Mutations in a nanobody against an AMP-binding protein from Nocardia

The target is an AMP-binding protein from Nocardia, and the chain used here may be one domain of it: ARVNRLARTLIARGVGPEDRVALALRRGVDLVVAMYAVARAGGAYVPVDPDQAAERTDYILRTAAPVLVLTDRATGFTSDIAPVLAVDGAEVAVTPPAPVTDADRL
The binder is a nanobody, numbered, like the target, sequentially along its chain, and it starts as: QVQLQESGGGLVQPGGSLTLSCAASGYTSSIFMVGWFRQAPGKENEGVAAIDIDSGEATYADSVKGRFTISRDNAKDTVYLRMNSLKPEDTAIYYCASFVRDPGTFTAKMYWGQGTQVTVSS

The two are predicted to dock like this:
Amino acid sequence: ARVNRLARTLIARGVGPEDRVALALRRGVDLVVAMYAVARAGGAYVPVDPDQAAERTDYILRTAAPVLVLTDRATGFTSDIAPVLAVDGAEVAVTPPAPVTDADRL
Amino acid sequence: QVQLQESGGGLVQPGGSLTLSCAASGYTSSIFMVGWFRQAPGKENEGVAAIDIDSGEATYADSVKGRFTISRDNAKDTVYLRMNSLKPEDTAIYYCASFVRDPGTFTAKMYWGQGTQVTVSS
Repeated sequence: ARVNRLARTLIARGVGPEDRVALALRRGVDLVVAMYAVARAGGAYVPVDPDQAAERTDYILRTAAPVLVLTDRATGFTSDIAPVLAVDGAEVAVTPPAPVTDADRL
Repeated sequence: QVQLQESGGGLVQPGGSLTLSCAASGYTSSIFMVGWFRQAPGKENEGVAAIDIDSGEATYADSVKGRFTISRDNAKDTVYLRMNSLKPEDTAIYYCASFVRDPGTFTAKMYWGQGTQVTVSS
């Protein structure tokens, strides 16, 4: 369910095939779910280790120029470089899931 | 290119156990994470478990914690999902996905296997 909700939230924010979405999430199930959701929305994803020094994460974000950064409330990543959205925040929680498609198997 | 082959699925009674394998071939040295997803007919894909290939750290969806264990054998380029105390609700096609970092762009690519069916029925 969270994959569909996240994917529809990204589509509603205009994420498409030429866009990059940074993922400031700790490595785990939530990160792989986020990567899958971005792929369903048609975008590219950029994993960013949120525990790295700010200079390193800023460099990656400036270089990749993502349209959005995903985090979660436990991680609490912040940035001046791109808008930040928590995957477990209210916007994602209220977004209806998209139907499952054959593209989910790519 | 990375190719993935799942195996180990089958029919098992409630309370039983299965171990799934996800064998990777091709350009496997840049894989940094592997995850297992499952999809029951008419239902959404669900993330089940993930393992950090570098550290070995494993995480799980709440619905499988305490019952499933993900592990890796980096020498064989294979990730395992040991499933214990299986319930009818675990019936699904299980897919592994590998995540490969592209060093030039900081982006990652996702490769899927073909899936393996797990059926838990009395």
No laboratory measurement enters this account; the structures and the effects on binding are all computational predictions.

The first trial is F106->L. Here is the predicted call: binding is flat. F106 lies in CDR3 and packs against Y59, I60 and T63 on a target helix. L106 keeps I60 and T63 and exchanges Y59 for A64. One greasy side chain replaces another on a largely nonpolar patch, which probably explains the small effect. The mutation is not carried forward, and the parent sequence keeps F106.

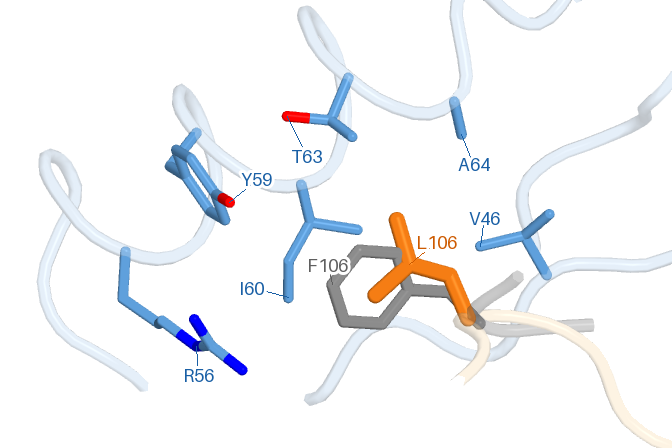
Close-up of F106->L, with the old side chain in gray, the new one in orange and target residues including Y59, I60, T63 and A64 in blue. These views use one predicted model apiece and draw its polar contacts as dashes; a bond that most other predictions lack is treated as absent in the text.

The second trial, T59->L, is predicted to weaken binding by a large margin. T59, in CDR2, packs on G28 in a target loop, and its side chain hydrogen-bonds to the backbone of V29. Leucine is nonpolar and cannot make that hydrogen bond, a likely part of the loss. The model does not settle on a position for L59, so its new contacts cannot be read. T59 stays.

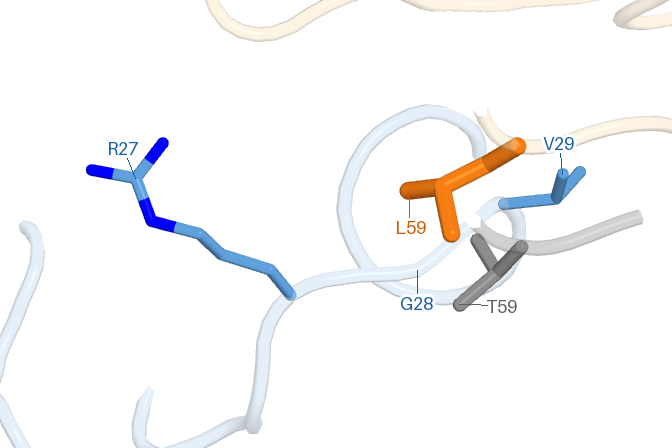
Close-up of T59->L beside target residues R27, G28 and V29.

The third trial is A108->L. According to the prediction, it makes the binder no better or worse at holding the target. A108, in CDR3, pairs backbone to backbone with Y45 on a target strand and packs on Y45 and P47. L108 packs on M35 and Y45, but the backbone pairing is gone, as are contacts from F106 to I60 and T63. Elsewhere the binder's E44 gains a salt bridge with the target's R2. These gains and losses may offset each other. The parent sequence keeps A108.

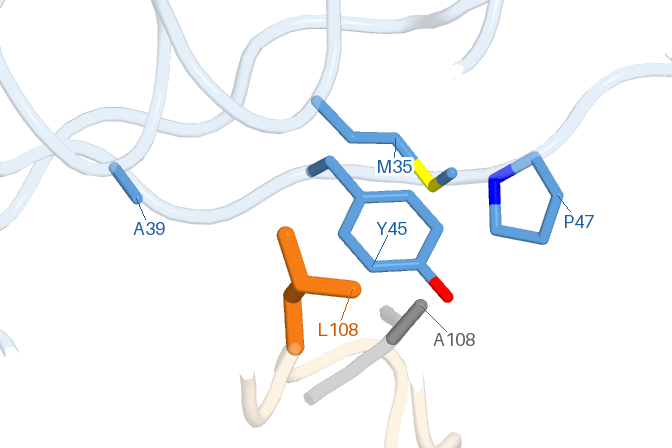
Close-up of A108->L beside target residues M35, A39, Y45 and P47.

The fourth trial puts a different side chain at the same position, A108->M. Here is the predicted call: binding is flat again. M108 reaches M35 while still packing on Y45 and P47, but the backbone pairing with Y45 is lost, and M33 and A50 of the binder give up contacts with L31 and G28. The extra nonpolar contact probably does no more than pay for what is lost. A108 remains in the parent sequence.

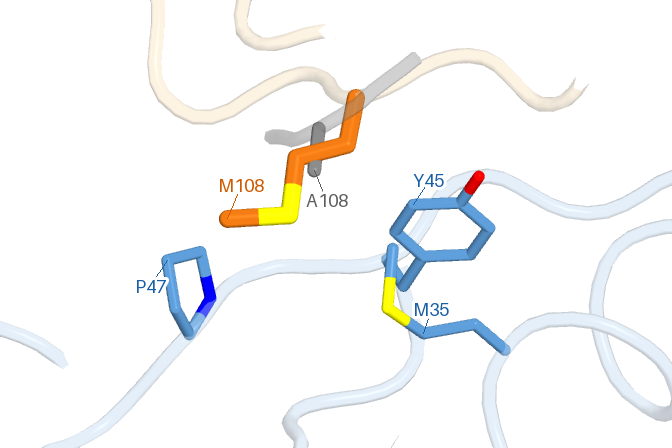
Close-up of A108->M beside target residues M35, Y45 and P47.

The fifth trial, D52->W, is predicted to weaken binding, and the drop is large. D52, in CDR2, packs on the target's R27 and forms a salt bridge with it. Tryptophan is bulky and carries no charge, so the salt bridge cannot survive, which may contribute to the loss. W52 has no dependable modelled position. The mutation is dropped.

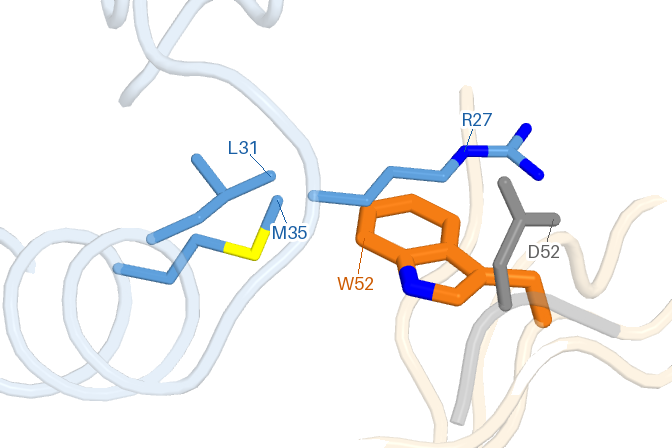
Close-up of D52->W beside target residues R27, L31 and M35.

The sixth trial is D52->P. According to the prediction, it makes the binder far better at holding the target. P52 has no steady contact with the target, and the salt bridge from D52 to R27 is gone. F32 and M33 of the binder also leave R27. In their place T59 packs on R27 and V29, and its side chain hydrogen-bonds to the backbone of G28. The new T59 contacts may help, but they do not clearly account for so large a gain. P52 is carried forward in the parent sequence.

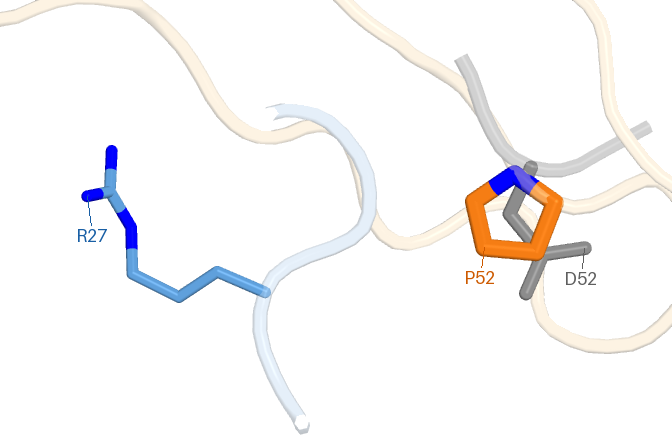
Close-up of D52->P beside target residue R27.

The seventh trial is R101->Y, now tested alongside P52. Here is the predicted call: binding is down, by a large margin. In the parent sequence R101, in CDR3, hydrogen-bonds through its side chain to the backbone of the target's P47. Y101 still packs on P47 but makes no such hydrogen bond, and T59 loses its contacts with R27 and the backbone of G28. Packing alone seems a poor substitute for the polar contact. R101 stays.

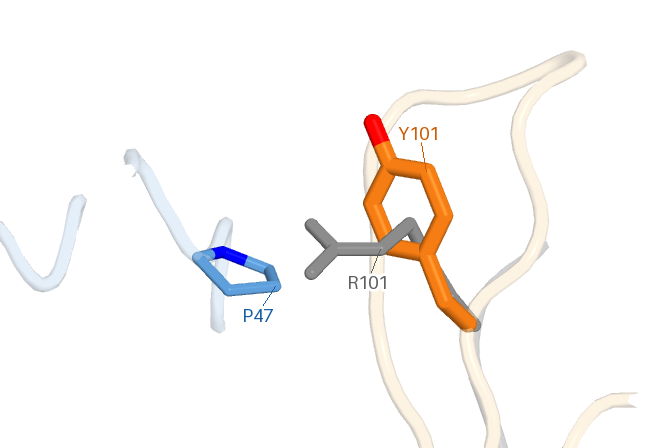
Close-up of R101->Y beside target residue P47.

The eighth trial, F99->W, is predicted to weaken binding greatly. F99 sits in CDR3 and packs on V32 and M35 of a target helix. Tryptophan is also aromatic but larger, and the model finds no reliable place for it. Its extra bulk may be more than this site accepts. The parent sequence keeps F99.

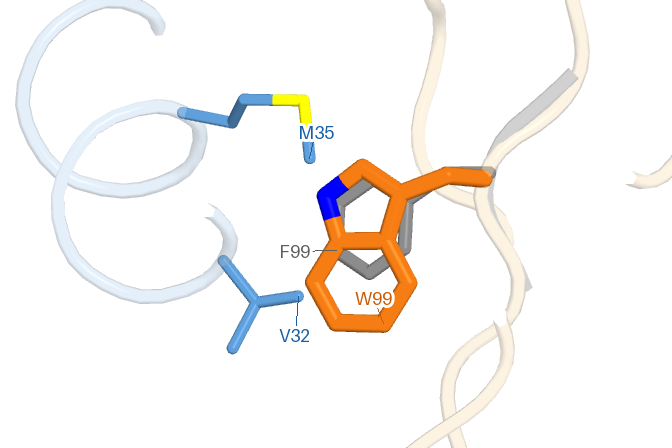
The variant F99->W laid onto the earlier design's pose, beside target residues V32 and M35.

The ninth trial is T107->S. According to the prediction, it makes the binder much worse at holding the target. T107, in CDR3, packs on R20 on a target strand. S107 keeps the hydroxyl but lacks threonine's methyl group, and it only grazes Y45, V46 and P47. The lost nonpolar surface may matter, though T59 also gives up its contacts with R27 and the backbone of G28, so the cause is not isolated. T107 stays.

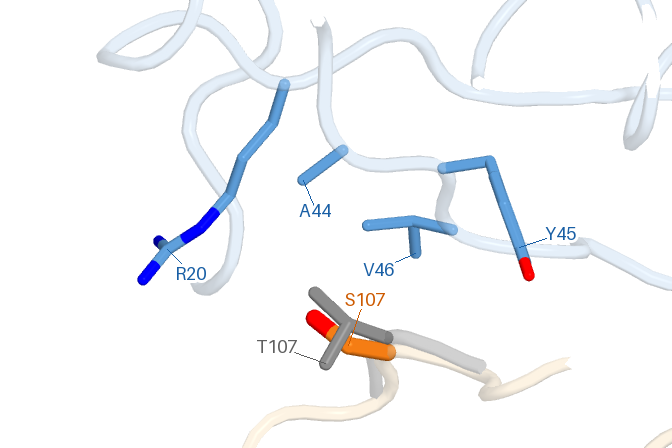
Close-up of T107->S beside target residues R20, A44, Y45 and V46.

The tenth trial returns to A108->M, this time with P52 in place. Here is the predicted call: binding is down, and sharply. M108 packs on M35 and Y45 but loses P47 and the backbone pairing with Y45. T59 lets go of R27 and the backbone of G28, and Y60 loses a backbone hydrogen bond to R27. The same mutation had been neutral before D52->P, so its predicted effect depends on the rest of the binder. A108 is retained.

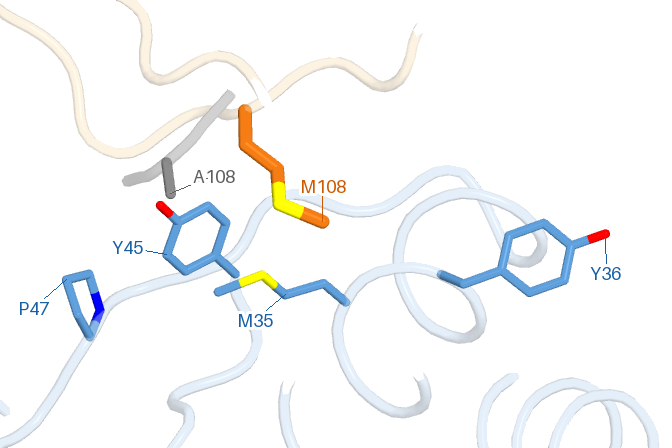
Close-up of A108->M beside target residues M35, Y36, Y45 and P47.

The eleventh trial, A108->Y, is predicted to weaken binding by a large margin. The small A108 pairs with the backbone of Y45 and packs on Y45 and P47. Tyrosine is much larger, and the model gives it no dependable position. Crowding beside the target strand is a plausible reason. The parent sequence does not change.

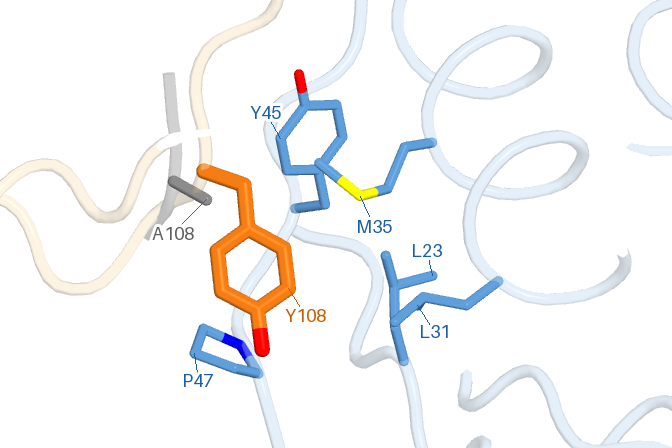
Close-up of A108->Y beside target residues L23, L31, M35, Y45 and P47.

The twelfth trial is T59->H. According to the prediction, it makes the binder far worse at holding the target. In the parent sequence T59 packs on R27 and V29, and its side chain hydrogen-bonds to the backbone of G28 and V29. Histidine is polar too, but larger, and its placement is unresolved. Polarity alone therefore does not seem to be enough here; size may also count. T59 stays.

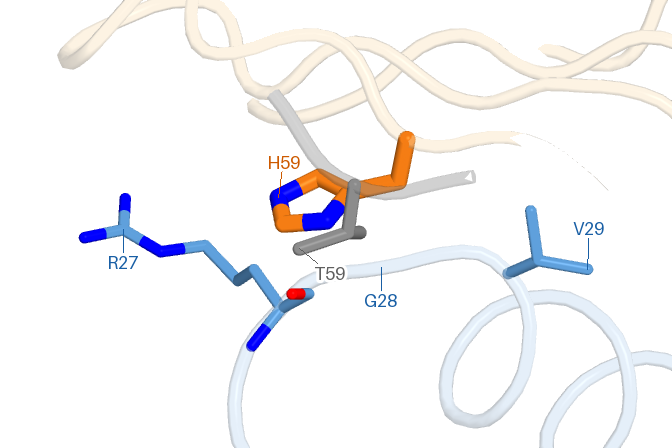
Close-up of T59->H beside target residues R27, G28 and V29.

The thirteenth trial is R101->M. Here is the predicted call: binding is down, again by a large margin. Methionine is long and flexible like arginine but has no charge and cannot donate a hydrogen bond from its side chain. The bond from R101 to the backbone of P47 is thus a likely loss, although M101 itself cannot be placed with confidence. R101 is kept.

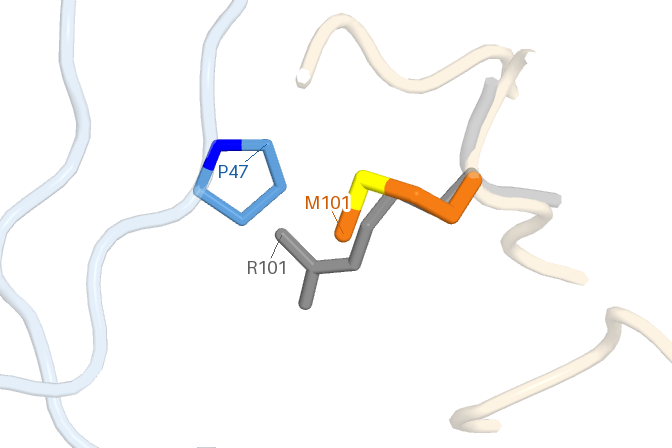
Close-up of R101->M beside target residue P47.

The fourteenth trial, M33->L, is predicted to weaken binding greatly. M33, in CDR1, packs on G28 and V32 of the target. L33 packs on L31 and V32 instead. F32, P52 and D54 of the binder all gain contacts with R27, while A50 loses V32 and T59 loses R27 and the backbone of G28. With gains and losses so mixed, the contacts do not explain the size of the drop. M33 stays.

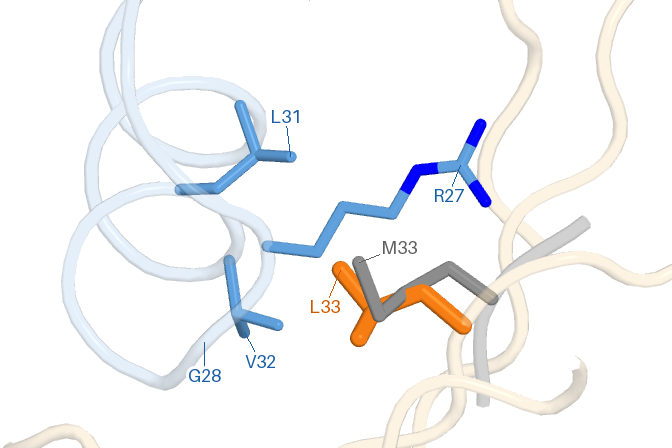
Close-up of M33->L beside target residues R27, G28, L31 and V32.

The fifteenth trial is F99->I. According to the prediction, it makes the binder worse at holding the target, by a plain margin. I99 still packs on M35 but no longer on V32. Isoleucine is nonpolar but smaller than phenylalanine and not aromatic, so it probably covers less of the helix. A50 also loses V32. The parent sequence keeps F99.

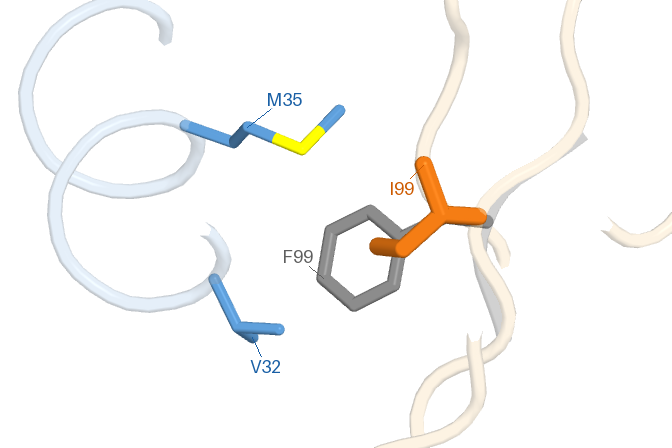
Close-up of F99->I beside target residues V32 and M35.

The sixteenth trial is M33->I. Here is the predicted call: binding is up, by a plain margin. I33 holds on to G28 and V32 and adds R27. P52 now packs on R27 and D54 forms a salt bridge with it, while T59 gives up R27 and the backbone of G28. Leucine has the same number of atoms as isoleucine but fared badly here, so the side chain's branching, and not only its size, appears to matter. I33 joins P52 in the parent sequence.

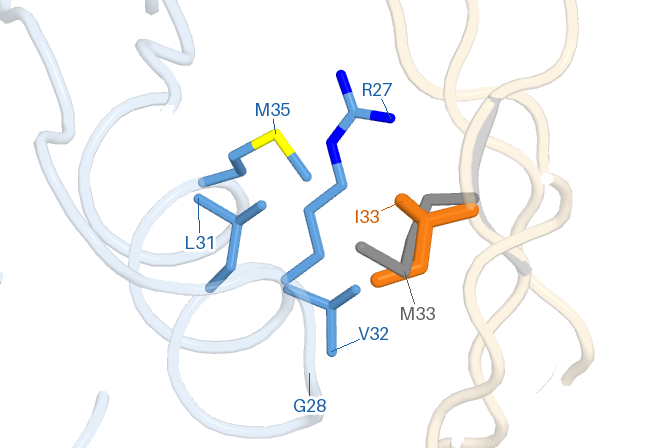
Close-up of M33->I beside target residues R27, G28, L31, V32 and M35.

The seventeenth trial, I33->V, is predicted to weaken binding by a large margin. Valine is branched like isoleucine but one carbon shorter. V33 keeps only V32, losing R27 and G28, and R101 loses its hydrogen bond to the backbone of P47. The shorter side chain probably leaves part of the surface uncovered. I33 stays.

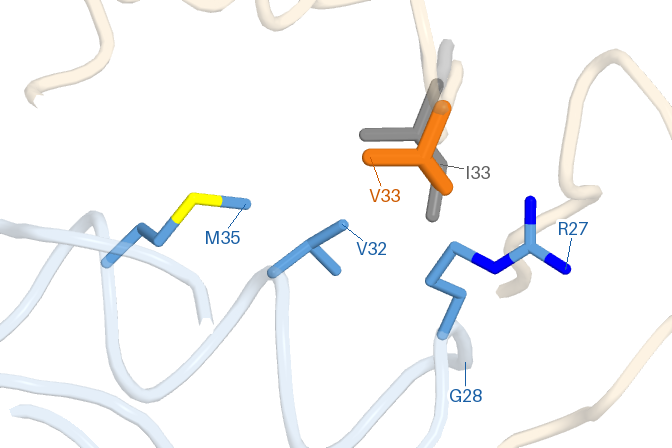
Close-up of I33->V beside target residues R27, G28, V32 and M35.

The eighteenth trial is T107->I. According to the prediction, it makes the binder better at holding the target, by a plain margin. T107 makes only slight contact with R20, Y45 and V46 in this parent sequence, whereas I107 packs firmly on R20. Its larger nonpolar side chain can cover the carbon chain of that arginine, a likely source of the gain. E44 also adds a hydrogen bond to the backbone of V3, and F99 reaches Y45. I107 is carried forward with P52 and I33.

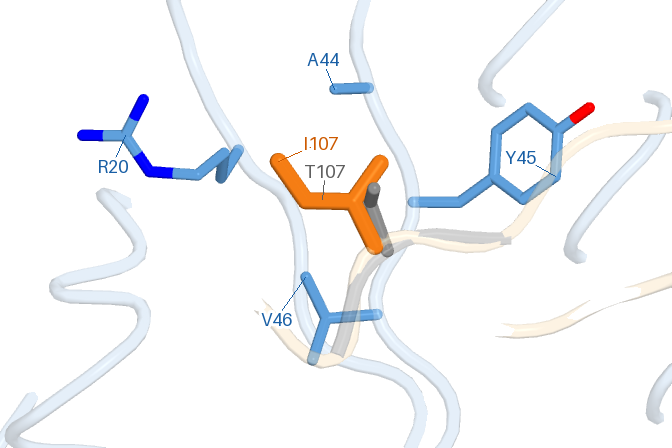
Close-up of T107->I beside target residues R20, A44, Y45 and V46.

The nineteenth trial is S55->N. Here is the predicted call: binding is flat. S55, in CDR2, has no steady contact with the target, and neither does N55. Exchanging one uncharged polar side chain for another away from the contacts would be expected to do little. F99 loses its contact with Y45, with no visible cost. S55 stays.

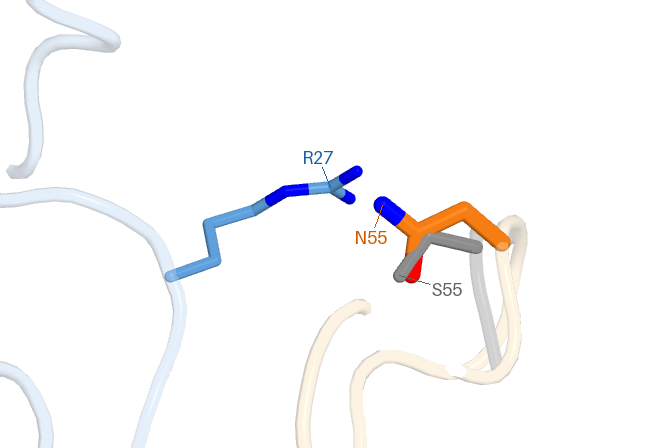
Close-up of S55->N beside target residue R27.

The best design overall carries D52->P, M33->I and T107->I, and is predicted to bind far better than the starting one: QVQLQESGGGLVQPGGSLTLSCAASGYTSSIFIVGWFRQAPGKENEGVAAIPIDSGEATYADSVKGRFTISRDNAKDTVYLRMNSLKPEDTAIYYCASFVRDPGTFIAKMYWGQGTQVTVSS

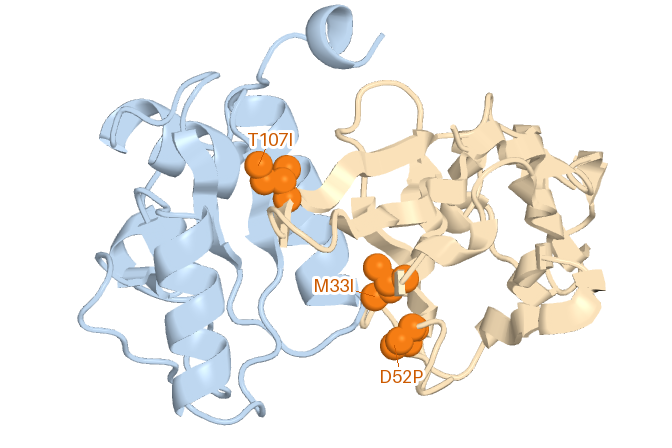
The whole final complex, with the target in pale blue, the binder in pale orange and the side chains that differ from the start as orange spheres.

The predictions favor a binder that covers the target's helix around V32 and M35, the neighboring loop at R27 and G28, and the strand from Y45 to P47. On the helix, position 99 wants phenylalanine: the larger tryptophan and the smaller isoleucine both lose ground. Position 33 wants isoleucine, with methionine second, and leucine and valine are best avoided. Near the loop, position 59 wants threonine, small and able to hydrogen-bond to the target's backbone; leucine and histidine both fare badly.

Along the strand, position 101 wants arginine, whose side chain bonds to the backbone of P47, and neither tyrosine nor methionine replaces it. Position 108 is safest as alanine, since larger side chains bring no predicted gain and are costly once P52 is present. Position 107, against R20, favors isoleucine over threonine, and threonine over serine. At position 52 proline is strongly favored over aspartate, and tryptophan is to be avoided, though the contacts leave proline's advantage largely unexplained. Positions 106 and 55 tolerate the single change tried at each. Because A108->M changes from neutral to harmful as the binder changes, every one of these preferences is best checked again in the sequence where it will be used.